# Editing a nanobody against the carrier domain of novobiocin biosynthesis protein H

A small helical surface that mixes hydrophobic side chains with polar and charged ones poses a chemical problem: a binder must cover the greasy parts without stranding polar groups away from water. Here that surface belonged to the carrier domain of novobiocin biosynthesis protein H from *Streptomyces niveus*.

Target sequence: GPRTPAEKVLCDIFRDLFDLVEIDVRSNFFEMGGNSILAVDLIQRAQEAGLTLMPRTVIDHPTIEQLAAIATLEE

Starting nanobody: EVQLVESGGGLVQPGRSLTLSCAASGSISDDDVYGWYRQAPGKQRELVAAIIDGSTLYADSVKGRFTISRDNAKNSIYLQMNSLRPEDTALYYCARFDWDDPNGFYWGQGTQVTVSS

Computed backbone of the complex, before any changes:
């Protein structure tokens, strides 16, 4: 399960984007059926929750665990 | 160096239709995502519709009512909004998302849509 505030936020977003009850922080966004359009929605939802993700970051680091480690929290 | 200019907003009665237009300037890549976001008073901005090449995605609240389209010859993005409801009232933003740019999210200034009886 999620271990950090950033992982919790991203888990909620991933569950909502993929209409899932449970999600593994190691699941790959693109292997789950993510695409460029959903990635834009992910970035927007994260930004509204106080996490800044650059577009390149999602491509290069497609799991919750990886994104949470890189994301910049904003107040 | 892309600029985005929205138009087509206005005051309409529930059940009516509007078409929003977004004129993009500069060179535009077919690989970029274009879309419409909206922000209602006191709420956060939300994705309404997006298009890349020929693939589309819609927010659940607008599926079956809104249609996004792109005219490559005019470098323009459209949002056809049918069966409008009061909850569709918002400032609607055109957006471009450039995957290769660190500042890859570009916004227009927005066009107001007000649905009121």
């Amino acid at each position: 399960g999620p271990r950090t505030p950033a992982e919790k936020v991203l888990c909620d977003i991933f569950r909502d984007l993929f209409d899932l009850v449970e999600i593994d922080v190691r699941s790959n966004f693109f292997e789950m059926g993510g695409n460029s359009i959903l990635a834009v929605d992910l970035i927007q939802r994260a930004q509204e929750a106080g996490l800044t993700l650059m577009p390149r970051t999602v491509i290069d680091h497609p799991t919750i665990e990886q994104l949470a480690a890189i994301a910049t929290l904003e107040e | 160096e892309v600029q985005l200019v929205e138009s087509g907003g206005g005051l309409v009665q529930p059940g009516r239709s509007l078409t929003l237009s977004c004129a993009a300037s500069g060179s535009i890549s077919d690989d970029d995502v274009y879309g419409w976001y909206r922000q209602a008073p006191g709420k956060q901005r939300e994705l309404v519709a997006a298009i890349i090449d020929g693939s589309t995605l819609y927010a659940d609240s607008v599926k079956g009512r809104f249609t996004i389209s792109r005219d490559n010859a005019k470098n323009s993005i459209y949002l056809q909004m049918n069966s409008l409801r009061p909850e569709d009232t918002a400032l609607y933003y055109c957006a471009r998302f450039d995957w290769d740019d660190p500042n890859g999210f570009y916004w227009g200034q927005g066009t107001q849509v007000t649905v009121s009886s």

All structures and binding outcomes were computational estimates, and none was measured. Residues are numbered sequentially along each chain, not by an antibody scheme. Each step edited the best design so far and was compared with it.

## 1. I52Q and G104S

I52Q in CDR2 and G104S in CDR3 gave a predicted gain and were carried forward. The starting nanobody could not be placed reliably on the target. Now Q52 hydrogen-bonded to target S36 and lay against I37, while S104 grazed target Q47 and P55. An amide plausibly suited the serine hydroxyl, though neither edit was tested alone.

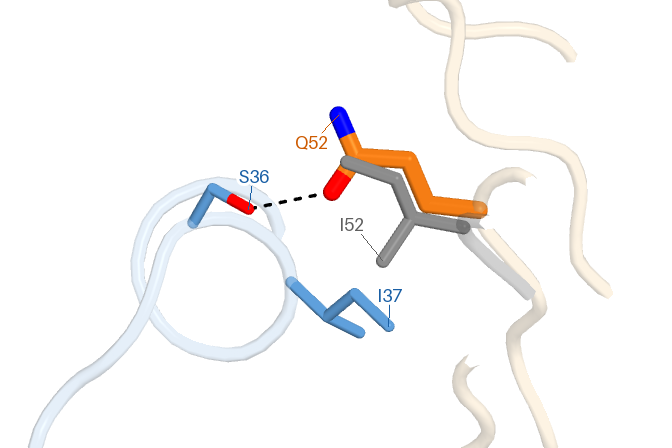
I52Q near target S36 and I37, with the old side chain gray, the new one orange and target residues blue. These views use one predicted model apiece and draw its polar contacts as dashes; the text counts only contacts that most of the models share.

## 2. S55Y, W99L and F105N

S55Y, W99L and F105N caused a large predicted loss, leaving no reliable binding arrangement. W99 had covered target S36, V40 and P55, and F105 had covered target V40, I43, Q44 and Q47. Removing both rings probably mattered more than changing S55, which had only brushed target I37.

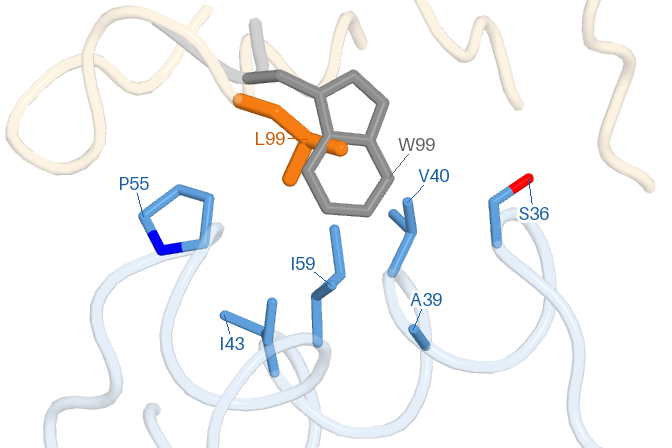
W99L overlaid on the earlier pose, with target S36, A39, V40, I43, P55 and I59.

## 3. L57M, W99V and F105H

With L57M, W99V and F105H, the nanobody was far less likely to bind, by the model, and could not be docked convincingly. L57 had rested on target I37 and L38. In CDR3, a small valine and a more polar histidine may have covered the surface around target V40 poorly.

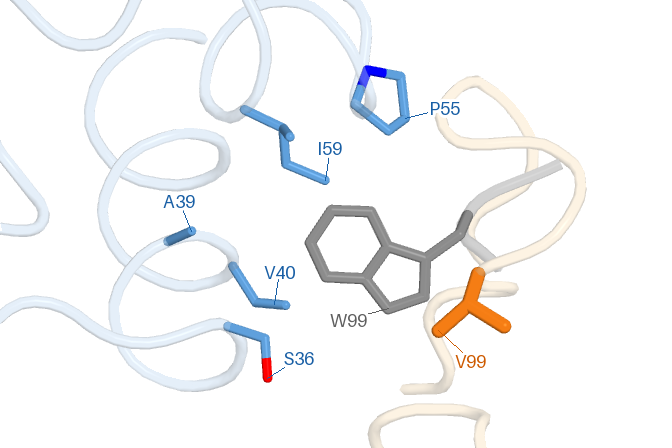
W99V overlaid on the earlier pose, with target S36, A39, V40, P55 and I59.

## 4. L57D, F97I and S104T

L57D, F97I and S104T produced a large predicted loss, with no dependable placement. F97 had contacted target V40, I43 and P55, whereas S104 had hardly engaged. Aspartate put a charge where L57 had met hydrophobic target I37 and L38, a plausible but unisolated cause.

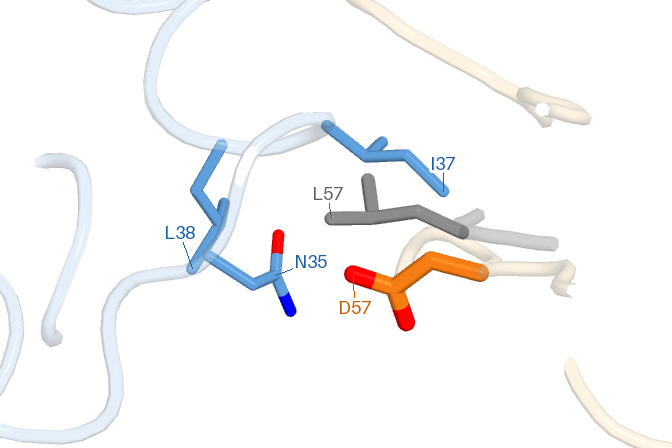
L57D with target N35, I37 and L38.

## 5. F97I, W99F and D101E

F97I, W99F and D101E brought a large predicted gain, and all were kept. The nanobody shifted on the target. F99 retained tryptophan's contacts with target S36, V40 and P55 and added A39 and I59. I97 kept target V40 and P55 but left I43, while residue 101 traded a faint contact with target P55 for one with R56.

Elsewhere, binder V33 met target S36, the backbone of binder R45 hydrogen-bonded to target Q47, and binder L47 exchanged target D41 for V40. Binder Y37 lost its hydrogen bond to target D41 and its contact with target Q44. Smaller, still hydrophobic side chains may have let CDR3 seat better.

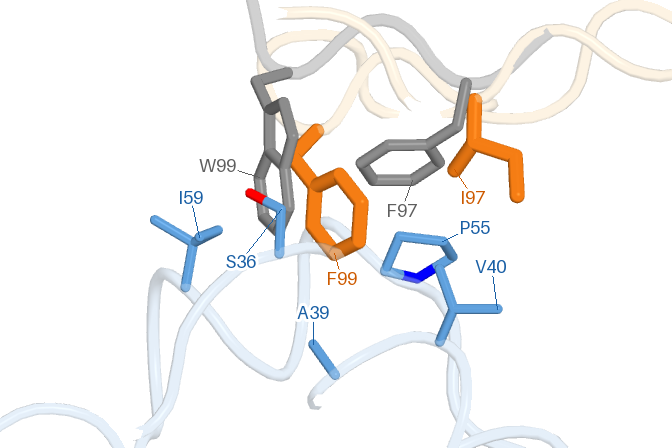
W99F and F97I, with the old binder overlaid on the new pose, beside target S36, A39, V40, P55 and I59.

## 6. V33Q and Q52H

V33Q and Q52H led to a large predicted loss. In CDR1, residue 33 moved from target S36 to I37 while keeping V40, and residue 52 traded target I37 for a hydrogen bond to S36. That bond apparently could not offset other losses: binder S55 left target I37, and binder S104 lost a hydrogen bond to the target's R56 backbone.

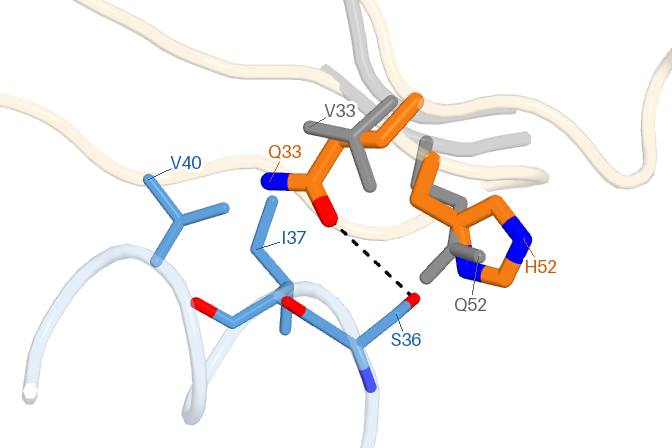
V33Q and Q52H with target S36, I37 and V40.

## 7. P102E, N103Q and F105Y

P102E, N103Q and F105Y made binding more likely, by the model, and were carried forward. Y105 kept the ring's contact with target P55 and added M54. Residues 102 and 103 gave up faint contacts around target M54, and binder V33 left target V40. Tyrosine's longer reach may have helped, as might freeing the loop from proline.

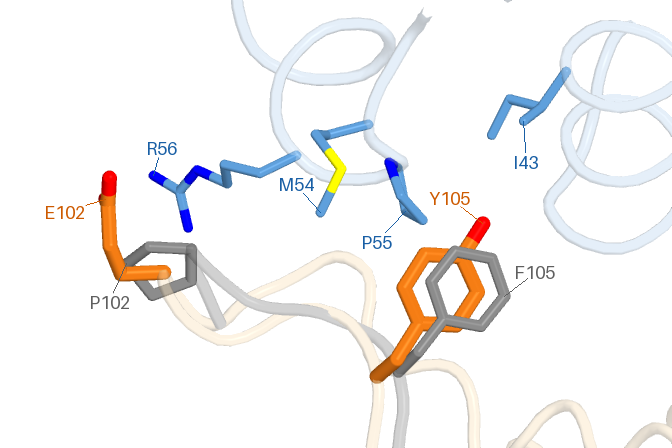
F105Y and P102E with target I43, M54, P55 and R56.

## 8. I28L, S55R and D98S

I28L, S55R and D98S left predicted binding about the same and were not kept. Residue 28 had no lasting target contact, R55 lay on target I37 as serine had, and residue 98 still skimmed target P55. Binder V33 regained target V40 without evident benefit.

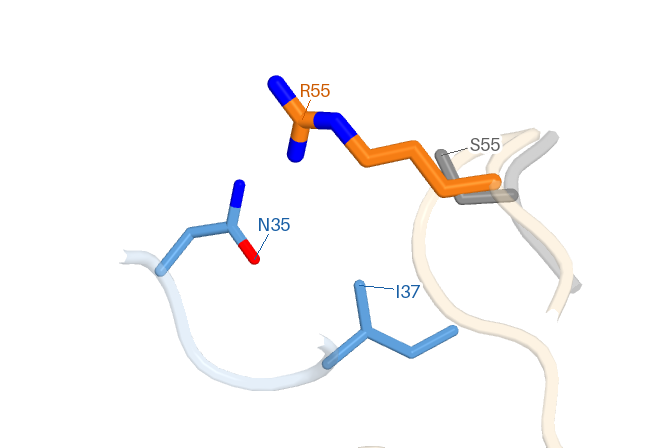
S55R with target N35 and I37.

## 9. I28L and D31I

I28L and D31I made no appreciable predicted difference and were dropped. Neither CDR1 position engaged the target steadily, before or after. Binder V33 regained target V40 and the F99 backbone hydrogen-bonded to target R56, but the outcome did not reflect these additions.

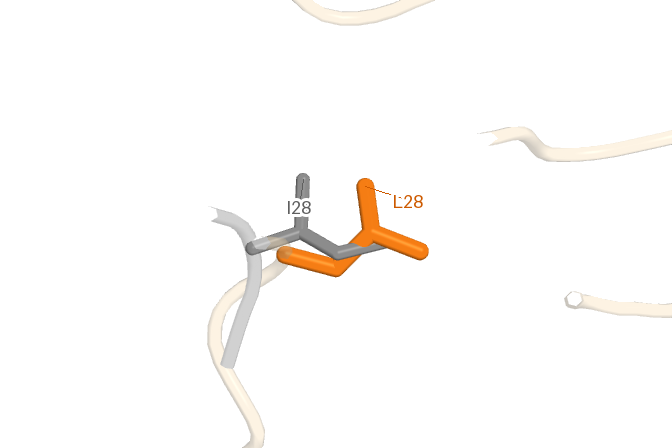
I28L, with no target residue near enough to draw.

## 10. I28L and S55R

I28L and S55R were roughly neutral in the model, so the best design so far stood. Residue 28 stayed disengaged, residue 55 stayed on target I37, and binder V33 again reached target V40. Position 55 seemed to tolerate a long, charged side chain without profiting from it.

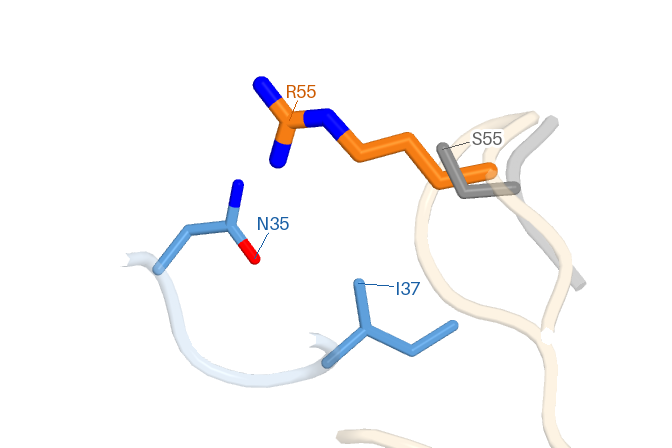
S55R beside target N35 and I37.

## 11. V33Y, F99R and Y105F

V33Y, F99R and Y105F made the design far less likely to bind, by the model, and no credible complex emerged. Arginine probably fitted badly where F99 had met hydrophobic target A39, V40, P55 and I59. Y33 may also have crowded target S36, while residue 105 lost only a hydroxyl.

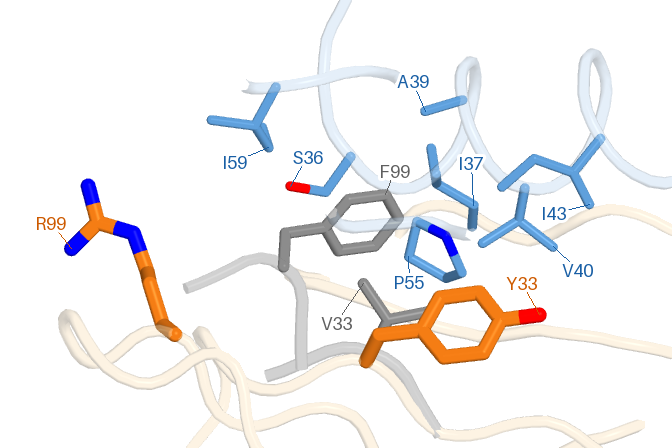
F99R and V33Y overlaid on the earlier pose, with target S36, I37, A39, V40, I43, P55 and I59.

## 12. S55Y, I97L and S104F

S55Y, I97L and S104F gave a large predicted loss. F104 spread over target P55, R56 and I59, but lacked serine's hydrogen bond to the R56 backbone. L97 lost target P55, binder Y105 lost target M54, and Y55 stayed on target I37. Added bulk apparently did not compensate for the lost bond and packing.

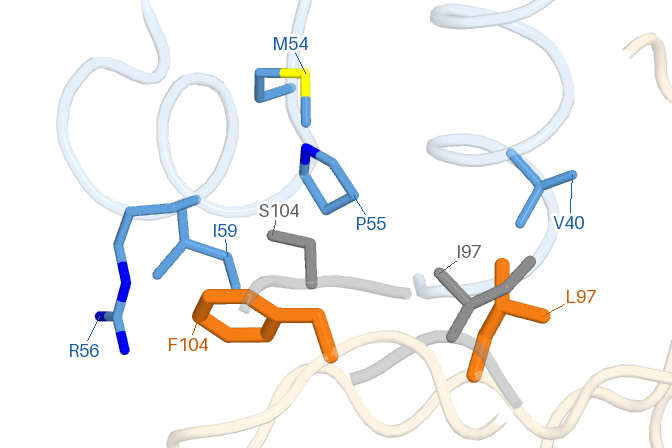
S104F and I97L with target V40, M54, P55, R56 and I59.

## 13. L57N, D100E and Y105F

After L57N, D100E and Y105F, binding was less likely, by the model. N57 gained a hydrogen bond to target D41 but lost V40, and binder S55 left target I37. E100 grazed target R56, and F105 kept tyrosine's partners. Reduced hydrophobic cover may have been the cost, along with repulsion as binder E46 approached target E48.

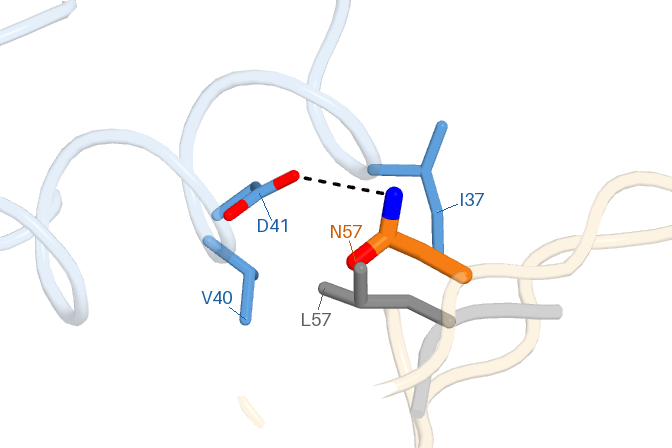
L57N with target I37, V40 and D41.

## 14. F99I and E101N

F99I and E101N resulted in a predicted loss. I99 reached target F30 but gave up A39 and V40, while residue 101 remained marginal beside target R56. Binder I97 and Y105 lost target P55 and M54, respectively. A branched side chain perhaps seated the loop less well than a flat ring.

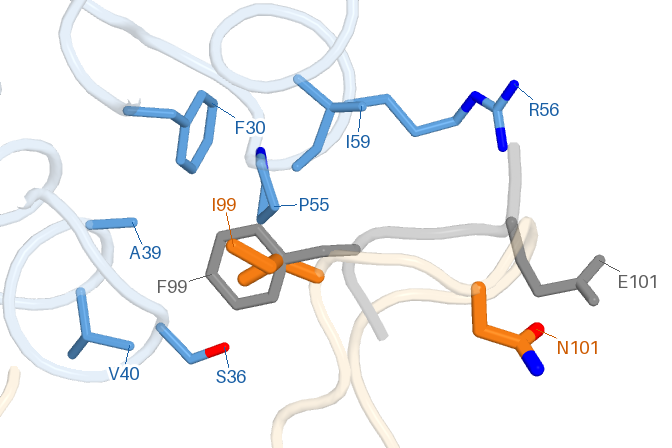
F99I and E101N with target F30, S36, A39, V40, P55, R56 and I59.

## 15. V33K and Y105R

V33K and Y105R brought a large predicted loss and no trustworthy pose. V33 had sat against target S36, and Y105 against target M54 and P55. Long, charged replacements were probably hard to accommodate, though their effects could not be separated.

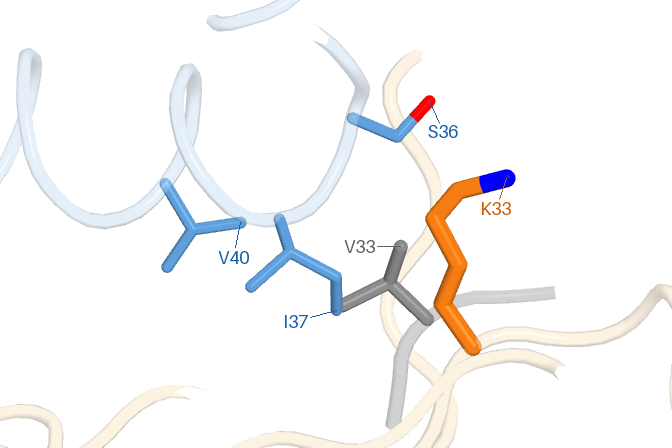
V33K with target S36, I37 and V40.

## 16. A50L and Q52H

With A50L and Q52H, binding became far less likely, by the model. L50 pressed on target I37 and V40, which alanine had merely brushed, and H52 stayed on target I37. However, binder Q44 and R45 lost target Q47, and binder L47 lost target V40. The extra bulk may have wedged the framework away.

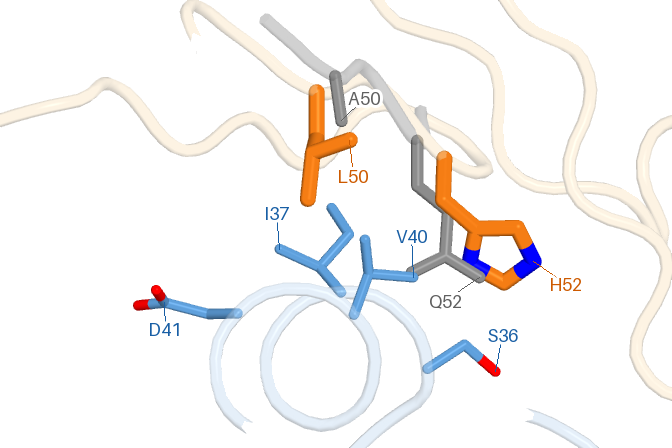
A50L and Q52H with target S36, I37, V40 and D41.

## 17. V33Q and F99M

V33Q and F99M yielded a predicted loss. Q33 replaced valine's packing on target S36 with a hydrogen bond to its backbone. M99 kept target P55 and I59 but lost S36, A39 and V40, and binder Q52 left target I37. Flexible methionine seemed an incomplete substitute for the ring.

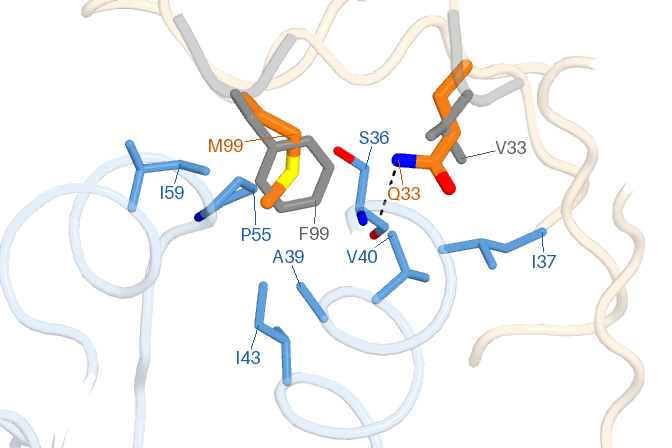
F99M and V33Q with target S36, I37, A39, V40, I43, P55 and I59.

## 18. S55L, F99L and S104R

S55L, F99L and S104R left the nanobody less likely to bind, by the model. L55 stayed on target I37, but L99 lost target A39 and V40, and R104 lost the bond to the target's R56 backbone. Binder L57, I97 and Y105 also shed contacts, which new packing of binder Q103 on target R56 and I59 apparently could not repay.

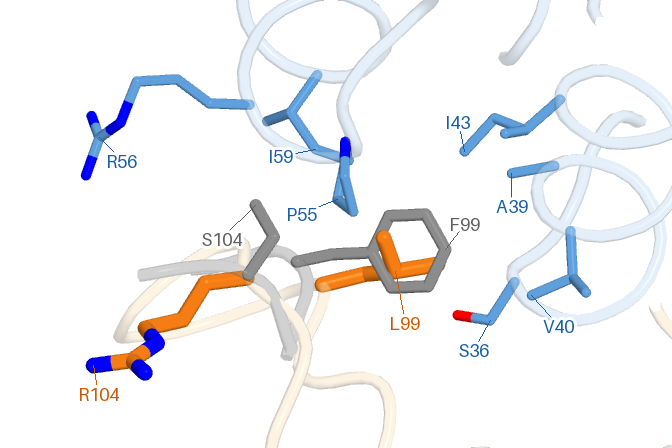
F99L and S104R with target S36, A39, V40, I43, P55, R56 and I59.

## What this target wants from a binder

The best design overall came from step 7. It carried I52Q, F97I, W99F, D101E, P102E, N103Q, G104S and F105Y, with a confidently modelled interface and a large predicted gain over the start.

Final sequence: EVQLVESGGGLVQPGRSLTLSCAASGSISDDDVYGWYRQAPGKQRELVAAIQDGSTLYADSVKGRFTISRDNAKNSIYLQMNSLRPEDTALYYCARIDFDEEQSYYWGQGTQVTVSS

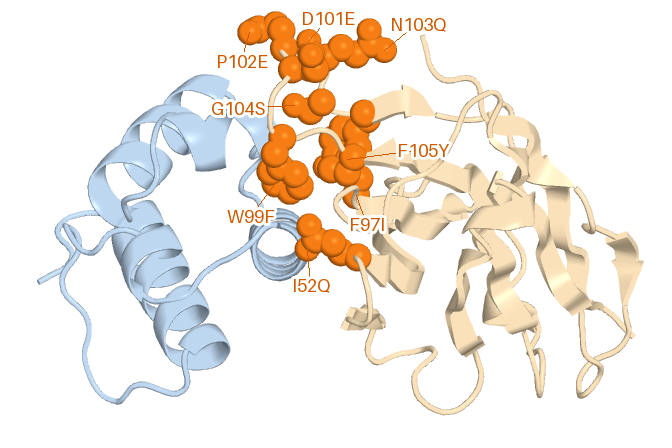
The final complex, with the target pale blue, the binder pale orange and side chains that differ from the start as orange spheres.

The predictions favored a fitted hydrophobic CDR3: phenylalanine at 99 across target S36, A39, V40, P55 and I59, isoleucine at 97 on target V40 and P55, and tyrosine at 105 on target M54 and P55. Beside these, a small serine at 104 hydrogen-bonded to the target's R56 backbone.

Around that core, they favored compact V33 against target S36, Q52 on target I37, and hydrophobic L57 over target I37, V40 and D41. A small alanine at 50 appeared to leave room for binder Q44 and R45 to meet target Q47, and for binder L47 to meet target V40 and Q44.

The predictions disfavored variants with a nonaromatic residue at 99, aspartate or asparagine at 57, or larger side chains at 33, 50 or 104, even when new contacts formed. Because edits always came in groups, these preferences remain inferences.